A histidine, set between an arginine and a glycine in the signature motif of its family, marks the binding site on this target, a histidine phosphatase family protein from Poribacteria bacterium. The binder is a nanobody (VHH). Every structure and binding outcome here comes from a model, and none has been measured.

Target sequence: MVFTFHACFRYELISFTWRKSTTMELYLIRHGQSTNNEGTRPRVADPPLTDIGVEQARWVGESLKDEGITRLYASPMLRTLQTARMISDSINLPPHIFVGLHEWGGIWEARGDGTAVQLPGLNRAGMREVCSDVVLSEDVTDQGWWFHEGFAGDIEGMAELSHENGLAFIAHLMEHHGDTEERVAAVSHGGSGGSLISAFFGLPPDVGYSRFTHNNTGVSKLSFTSERKQLLCLNRISHLPPEAITS

Starting nanobody: EVQLQASGGGFVQPGGSLRLSCAASGSRFSLFAMGWFRQAPGKEREFVSAIRPGGLGESYYADSVKGRFTISRDNSKNTVYLQMNSLRAEDTATYYCAPLNGDGDALLLGYWGQGTQVTVSS

Folding the sequences together gives this model.
Amino acid sequence: MVFTFHACFRYELISFTWRKSTTMELYLIRHGQSTNNEGTRPRVADPPLTDIGVEQARWVGESLKDEGITRLYASPMLRTLQTARMISDSINLPPHIFVGLHEWGGIWEARGDGTAVQLPGLNRAGMREVCSDVVLSEDVTDQGWWFHEGFAGDIEGMAELSHENGLAFIAHLMEHHGDTEERVAAVSHGGSGGSLISAFFGLPPDVGYSRFTHNNTGVSKLSFTSERKQLLCLNRISHLPPEAITS
Amino acid sequence: EVQLQASGGGFVQPGGSLRLSCAASGSRFSLFAMGWFRQAPGKEREFVSAIRPGGLGESYYADSVKGRFTISRDNSKNTVYLQMNSLRAEDTATYYCAPLNGDGDALLLGYWGQGTQVTVSS
Repeated sequence: MVFTFHACFRYELISFTWRKSTTMELYLIRHGQSTNNEGTRPRVADPPLTDIGVEQARWVGESLKDEGITRLYASPMLRTLQTARMISDSINLPPHIFVGLHEWGGIWEARGDGTAVQLPGLNRAGMREVCSDVVLSEDVTDQGWWFHEGFAGDIEGMAELSHENGLAFIAHLMEHHGDTEERVAAVSHGGSGGSLISAFFGLPPDVGYSRFTHNNTGVSKLSFTSERKQLLCLNRISHLPPEAITS
Repeated sequence: EVQLQASGGGFVQPGGSLRLSCAASGSRFSLFAMGWFRQAPGKEREFVSAIRPGGLGESYYADSVKGRFTISRDNSKNTVYLQMNSLRAEDTATYYCAPLNGDGDALLLGYWGQGTQVTVSS
């Protein structure tokens, strides 16, 4: 007996079409409140989280534990690594450092004469002290990860670097997670997070990061399919009580 | 490259007013959050006020100036203003402006320029 679906589509074609709708998702997360964000203490070059920032990081981590996250990335900055550690505790994945997720301007310290000194940031040992199971990339050295000179006053250069880093991270995700249904988390910053979203959609470098903004621990979701790119949500903060919402 | 020129400082009596201006060059001024900072002799530089980009004009103030100072911007002139009313001796400082990153850090990486001096006579 031959079954022909004259009034219906061929079963094989329908099955094939549905199997081609696989989607990889990126959960982009801004770090918790840092001591520089709080603004009640003197600025430091690589600020830690505040007590509220640690709680924000714990809450966002708990909000993610049932999302099926399979990889956790983090910026090499102290505040993002501390946030990623709290997320790691909830989802049982070590953070993988991706240096290009760093904030605009890198690591610097103001001098009294109006100039700035670039600093190398955390080295490999310093990162392991914050998060013992961190997976370090080769560009995190025993001397640190930030060795740029000459960004003083070059805001357009910073924007271009952040855009290029966003494209590099997207390319990395496509290489390692493309054509999968993986859900990947990345902990980044207000400026570099906005640049990443702009780069994802092929927008020009966003010198103001004003198009896509995040609260501390705000979550955005990007969807990657073979046929389209989507922003599924921007700056989700439902894990935060109202009194713990900070920028 | 963004170049910033702060101006409008001077001598004023307590209770007086001044309006500071920060003229910026560059094609993307309207996309930046902009901030005012001040530094009194022997003290560290401190945040005064910030204004977000765009037409909404969301503004933020340090507690010490809230209610007395008003930040504004005119994107057609690439200029940020700080209206300072009810001035006090403790407002005496050099005032600086800068574009801000997503964490509120000045994007000039320590190149604040000379600023503009505000002196409130005691």

Residues are numbered sequentially along each chain, without an antibody scheme. At the start, the binder's CDR3 makes most of the contacts, with D103 forming salt bridges to target R30 and R79. Each mutant is built on the current lead, the best design so far, and compared with it.

Once G102Y is introduced in CDR3, the nanobody is predicted to bind more tightly. Glycine offers only a backbone hydrogen bond to target R30, whereas tyrosine lies against target G190, G191 and Y209, plausibly filling space beside the two glycines. The pose also shifts: binder D105 loses its salt bridge to target R43, which now meets binder F47 and G104. This mutant becomes the current lead.

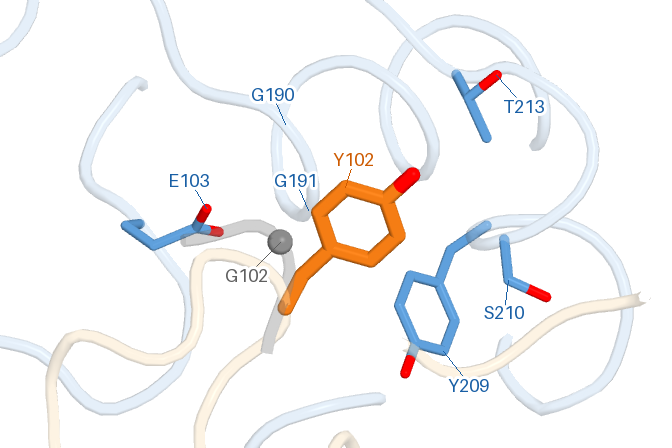
G102Y, with the old residue in gray, the new one in orange and target residues, including G190, G191 and Y209, in blue. These views use one predicted model apiece and draw its polar contacts as dashes; the description keeps to bonds found in a majority of the models.

Mutant D105Y behaves in the model as a severely compromised binder. In the lead, this CDR3 aspartate rests on target N36 and pairs with target R79. Tyrosine removes the charge and adds bulk, either of which could hurt, but the mutant cannot be placed reliably on the target. D105 stays.

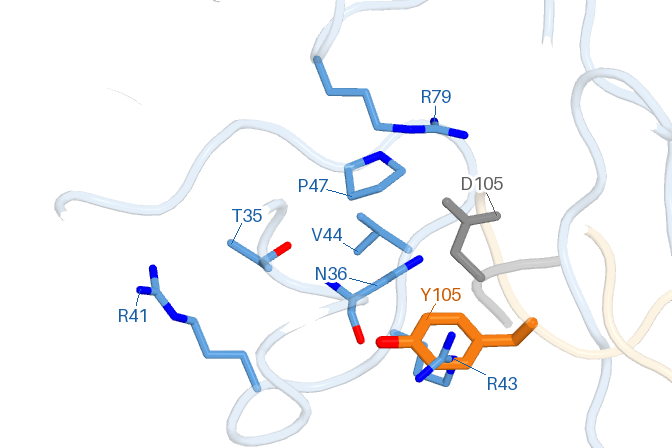
D105Y laid onto the earlier design's pose, near target N36, R43 and R79.

The L31R, Y102G mutant is a weaker predicted binder than the current lead. In CDR1, arginine forms a salt bridge with target D206 but gives up leucine's contacts with target Y209. Glycine at 102 recovers its backbone bond to target R30 and forfeits the aromatic packing. The new charge pair apparently cannot cover the losses, and neither mutation is kept.

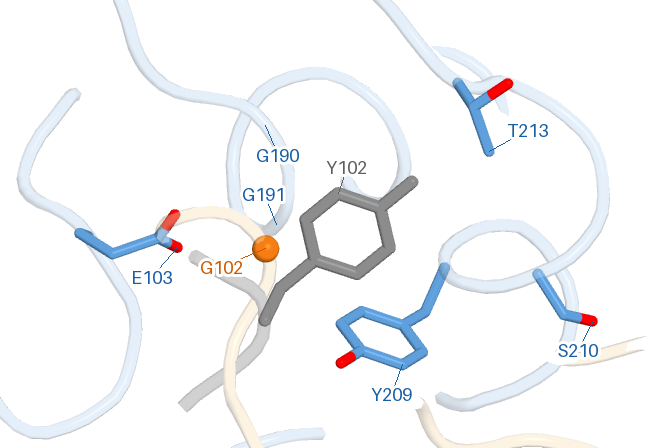
Y102G beside target G190, G191 and Y209.

With L31V and D105Q, computed binding goes down sharply. The shorter valine only grazes target D206 and S210, while glutamine leaves target N36 and R79 to lie against target W108. Losing the salt bridge is a likely cost, as with D105Y, though the looser CDR1 contact may share the blame. The lead is unchanged.

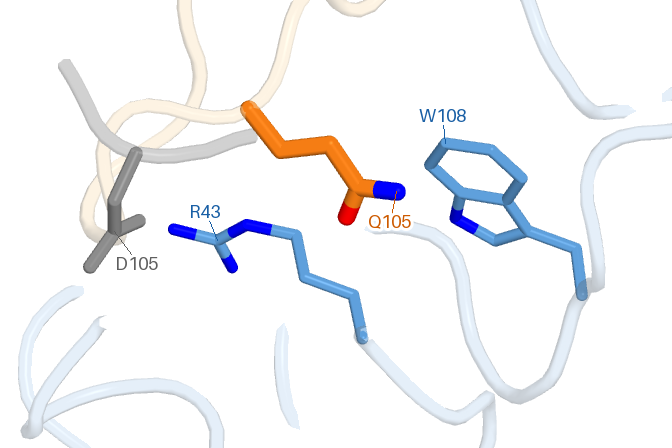
D105Q near target R43 and W108, with the old binder laid onto the new pose.

Once G54K and L109V are introduced, the nanobody is expected to bind far more weakly. In the lead, G54 of CDR2 just brushes target S210, and L109 of CDR3 rests against target G153. The mutant has no dependable pose, and these modest contacts do not explain so large a drop. Both mutations are discarded.

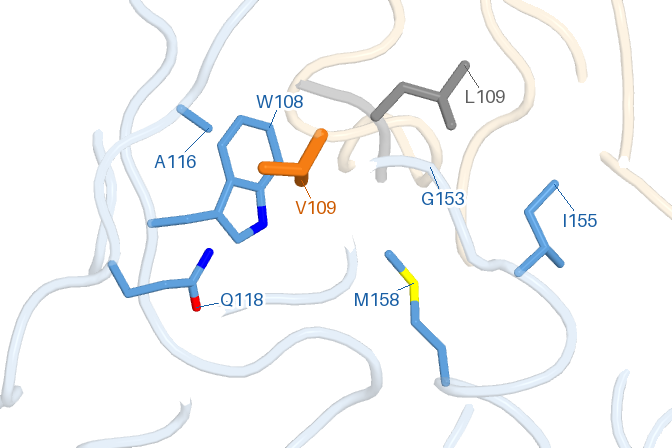
L109V among target W108, A116, G153 and M158.

Mutant A106I, L108P behaves as an improved binder in the prediction. Both positions are in CDR3. Isoleucine reaches target A110, where alanine has no stable partner. Proline retains leucine's backbone hydrogen bond with target G153 and its contact with M158, and adds target W108 and A152. Its ring probably suits this nonpolar patch and may stiffen the loop, but the two effects cannot be separated. Both mutations are carried forward.

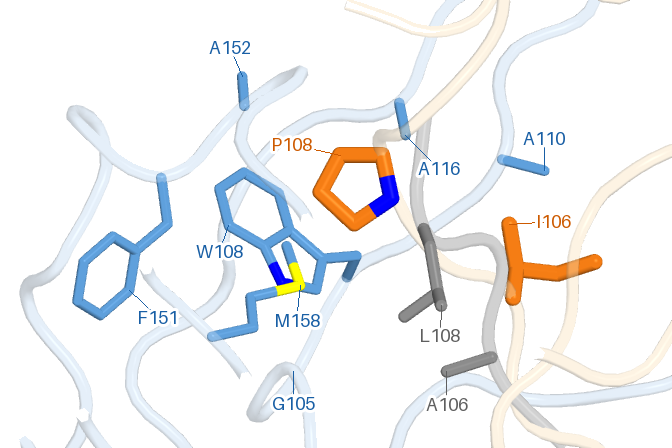
L108P and A106I with target W108, A110, A152 and M158.

The N101D, Y102G mutant is modelled as a weaker binder than the current lead. In CDR3, N101 lies against target E103 and hydrogen-bonds to the backbone of target W104. Aspartate loses that bond and puts a negative charge beside the glutamate. Meanwhile, glycine at 102 only skims the surface that tyrosine covers. Either change could be responsible, and both are dropped.

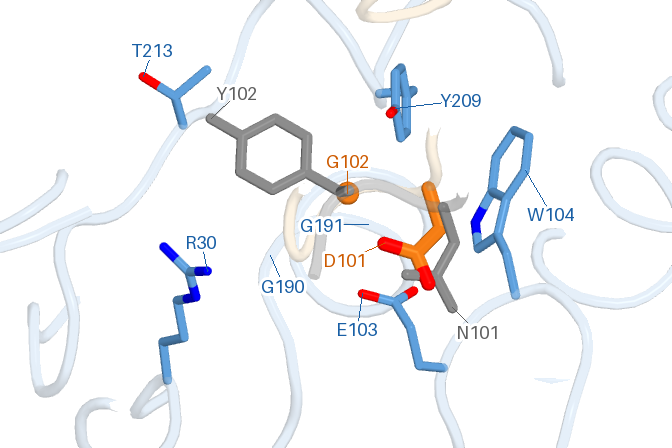
Y102G and N101D near target E103, W104, G190 and Y209.

With R52K and Y102K, predicted binding stays about where it is. In CDR2, lysine 52 avoids arginine's close approach to the like-charged target R30 and hydrogen-bonds to target S247. Lysine 102 still lies along target G190 and Y209, suggesting that a long side chain can do part of the ring's job. Elsewhere, binder P108 loses its hold on target A152 and G153. Gains and losses may cancel, and the lead is retained.

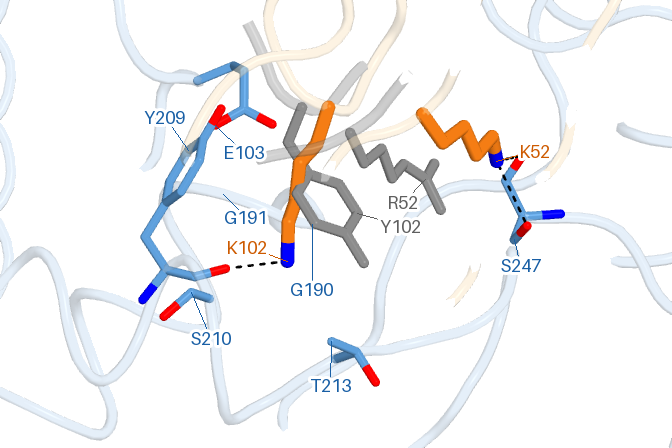
Y102K and R52K with target G190, Y209 and S247.

Once A33G and G110K are introduced, the nanobody becomes a tighter binder in the model. Position 33 in CDR1 has no lasting target contact before or after. In CDR3, G110 scarcely reaches target G114, whereas lysine settles against target A152. The binder's E1 and V2 also engage target G153, so some of the benefit may be indirect. The pair joins the lead, with neither mutation credited alone.

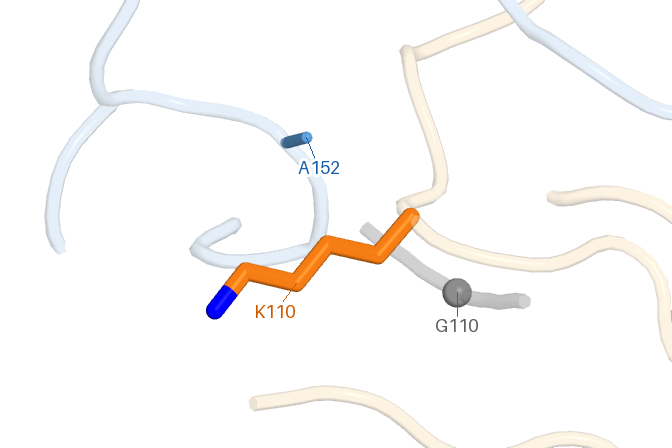
G110K beside target A152, with the old binder laid onto the new pose.

Mutant P99W, L109R is predicted to be a badly compromised binder. In the lead's CDR3, P99 sits against target I155, and L109 lightly touches target A116, A152 and G153. A bulky tryptophan and a charged arginine may fit poorly on this largely nonpolar surface, but no trustworthy pose emerges to check that idea. Neither is adopted.

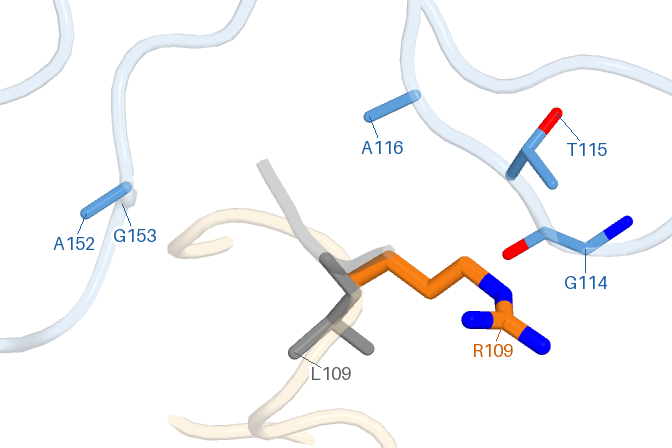
L109R near target A116, A152 and G153.

The P53I, P108S mutant is expected to bind more weakly than the current lead. Isoleucine in CDR2 keeps proline's contact with target Y209 and adds S210. Serine at 108 hydrogen-bonds to target G153 but abandons target W108, A152 and M158. Lost nonpolar packing is a reasonable explanation, although removing either proline may also loosen its loop. Both prolines stay.

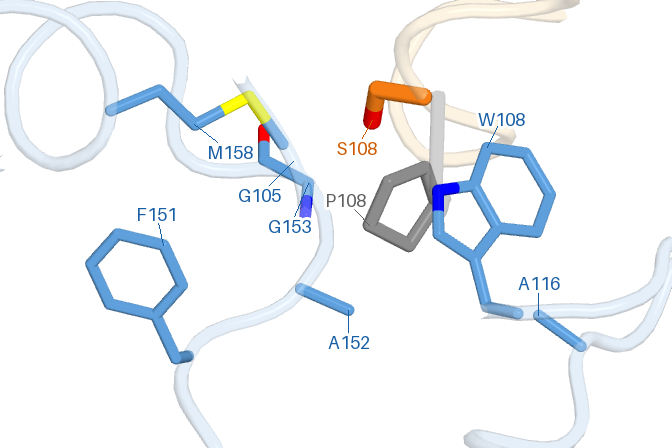
P108S among target W108, A152, G153 and M158.

With D105R, modelled binding goes down. Aspartate's hydrogen bond to target N36 and salt bridge to target R79 disappear, and in a shifted pose the arginine lies against target R43 and W108, bonding to the latter's backbone. Together with the tyrosine and glutamine mutants, this suggests that position 105 benefits from a negative charge. The lead keeps its aspartate.

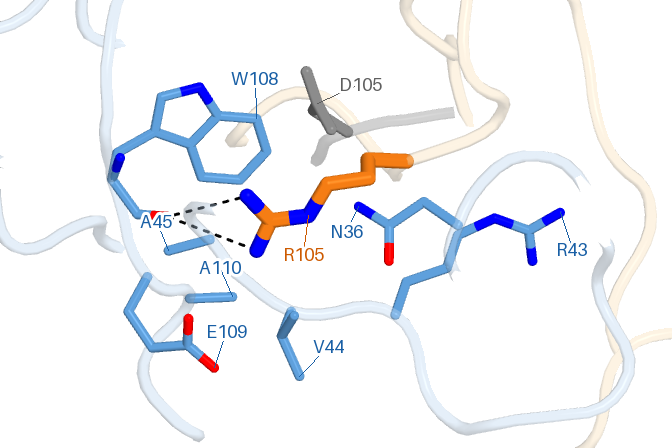
D105R near target N36, R43 and W108.

Once R28T and L31F are introduced in CDR1, predicted binding weakens. Threonine still touches target E156 but lacks arginine's backbone bond to it and the salt bridge to target D206. Phenylalanine meets target V207 instead of nestling, as leucine does, among target W104, I155, E156 and D206. A larger hydrophobic side chain need not pack more extensively. Both mutations are set aside.

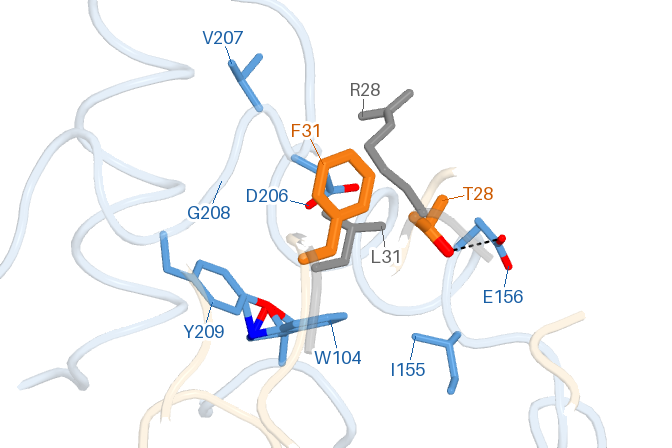
L31F and R28T with target W104, E156, D206 and V207.

Mutant S27R, N101T behaves as a much poorer binder in the model. In CDR1, serine's hydrogen bond to target E156 is lost, and arginine finds no steady replacement. Threonine 101 remains against target E103 but no longer bonds to the backbone of target W104. Both original residues probably supply well-placed polar groups that their substitutes cannot mimic, and both are retained.

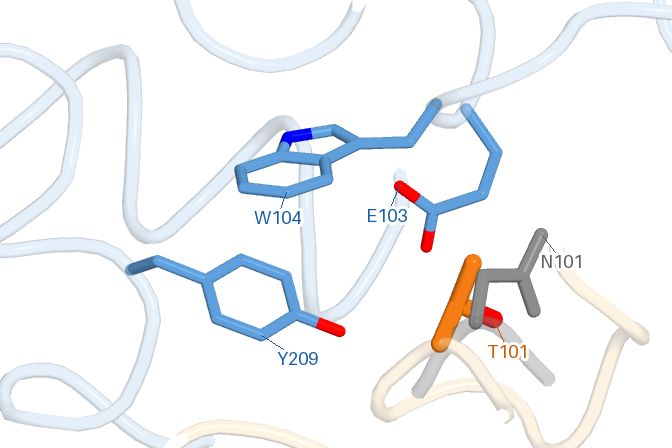
N101T beside target E103, W104 and Y209.

The D103E mutant is a stronger predicted binder than the current lead. This CDR3 aspartate forms salt bridges with target R30 and R79 and hydrogen bonds with target H31 and H189. Glutamate, one methylene longer, keeps the bonds to R30 and H31, loses the R79 bridge and now simply rests against H189. It gains side-chain hydrogen bonds to target N37 and the backbone of target G190. Both acids sit near the target's own E103, so extra reach seems a likelier explanation than relief of repulsion. The mutation is kept.

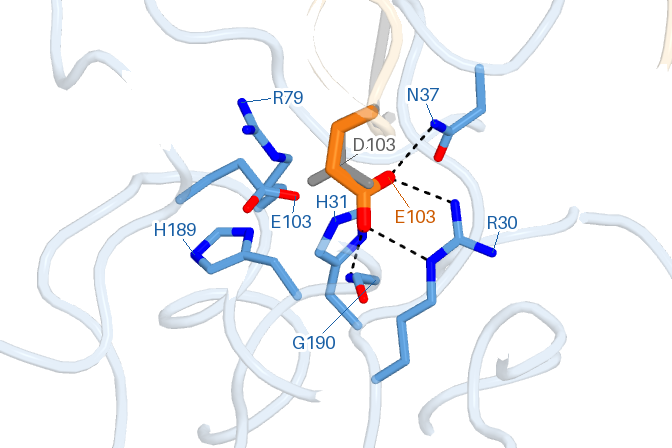
Binder D103E among target R30, H31, N37, R79, H189 and G190.

The best design overall carries A33G, G102Y, D103E, A106I, L108P and G110K. It is predicted to bind far better than the starting nanobody, and its interface is modelled with confidence.

Final nanobody: EVQLQASGGGFVQPGGSLRLSCAASGSRFSLFGMGWFRQAPGKEREFVSAIRPGGLGESYYADSVKGRFTISRDNSKNTVYLQMNSLRAEDTATYYCAPLNYEGDILPLKYWGQGTQVTVSS

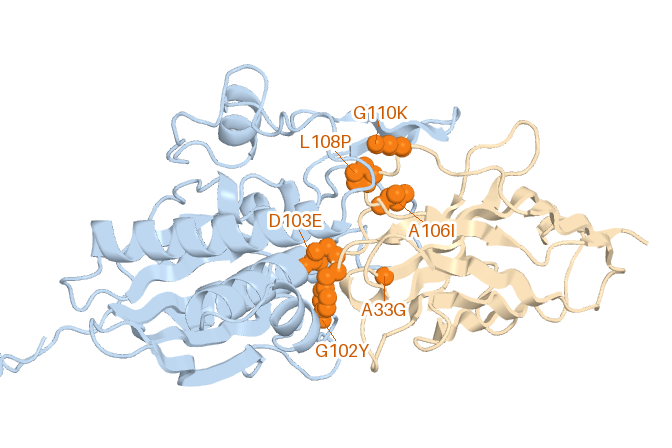
The whole final complex, with the target in pale blue, the binder in pale orange and the side chains that differ from the start as orange spheres.

For this target, the predictions favor a CDR3 that brings acids to the histidines and arginines of the site: glutamate at binder position 103, reaching target R30 and H31, and aspartate at 105, paired with target R79. Beside them, position 102 does well with a side chain large enough to cover target G190 and Y209. Tyrosine has the clearest support, while lysine holds level in the company of R52K. Asparagine at 101 offers a neutral hydrogen bond next to the target's acidic E103.

Around that core, the predictions favor proline at binder position 108 against target W108, A152 and M158, together with isoleucine at 106. The G33 and K110 pair is also favored, though neither has a steady contact in the final complex. CDR1 fares best with serine at 27 for target E156, arginine at 28 for target D206, and leucine at 31 against target W104 and I155.

The clearest things to avoid in the binder are glycine at 102 and loss of the acid at 105. Aspartate or threonine at 101, serine at 108, isoleucine at 53, lysine at 54, tryptophan at 99 and the tested replacements of S27, R28, L31 and L109 all appear in weaker predicted binders, but only alongside a second mutation, so their individual costs remain uncertain.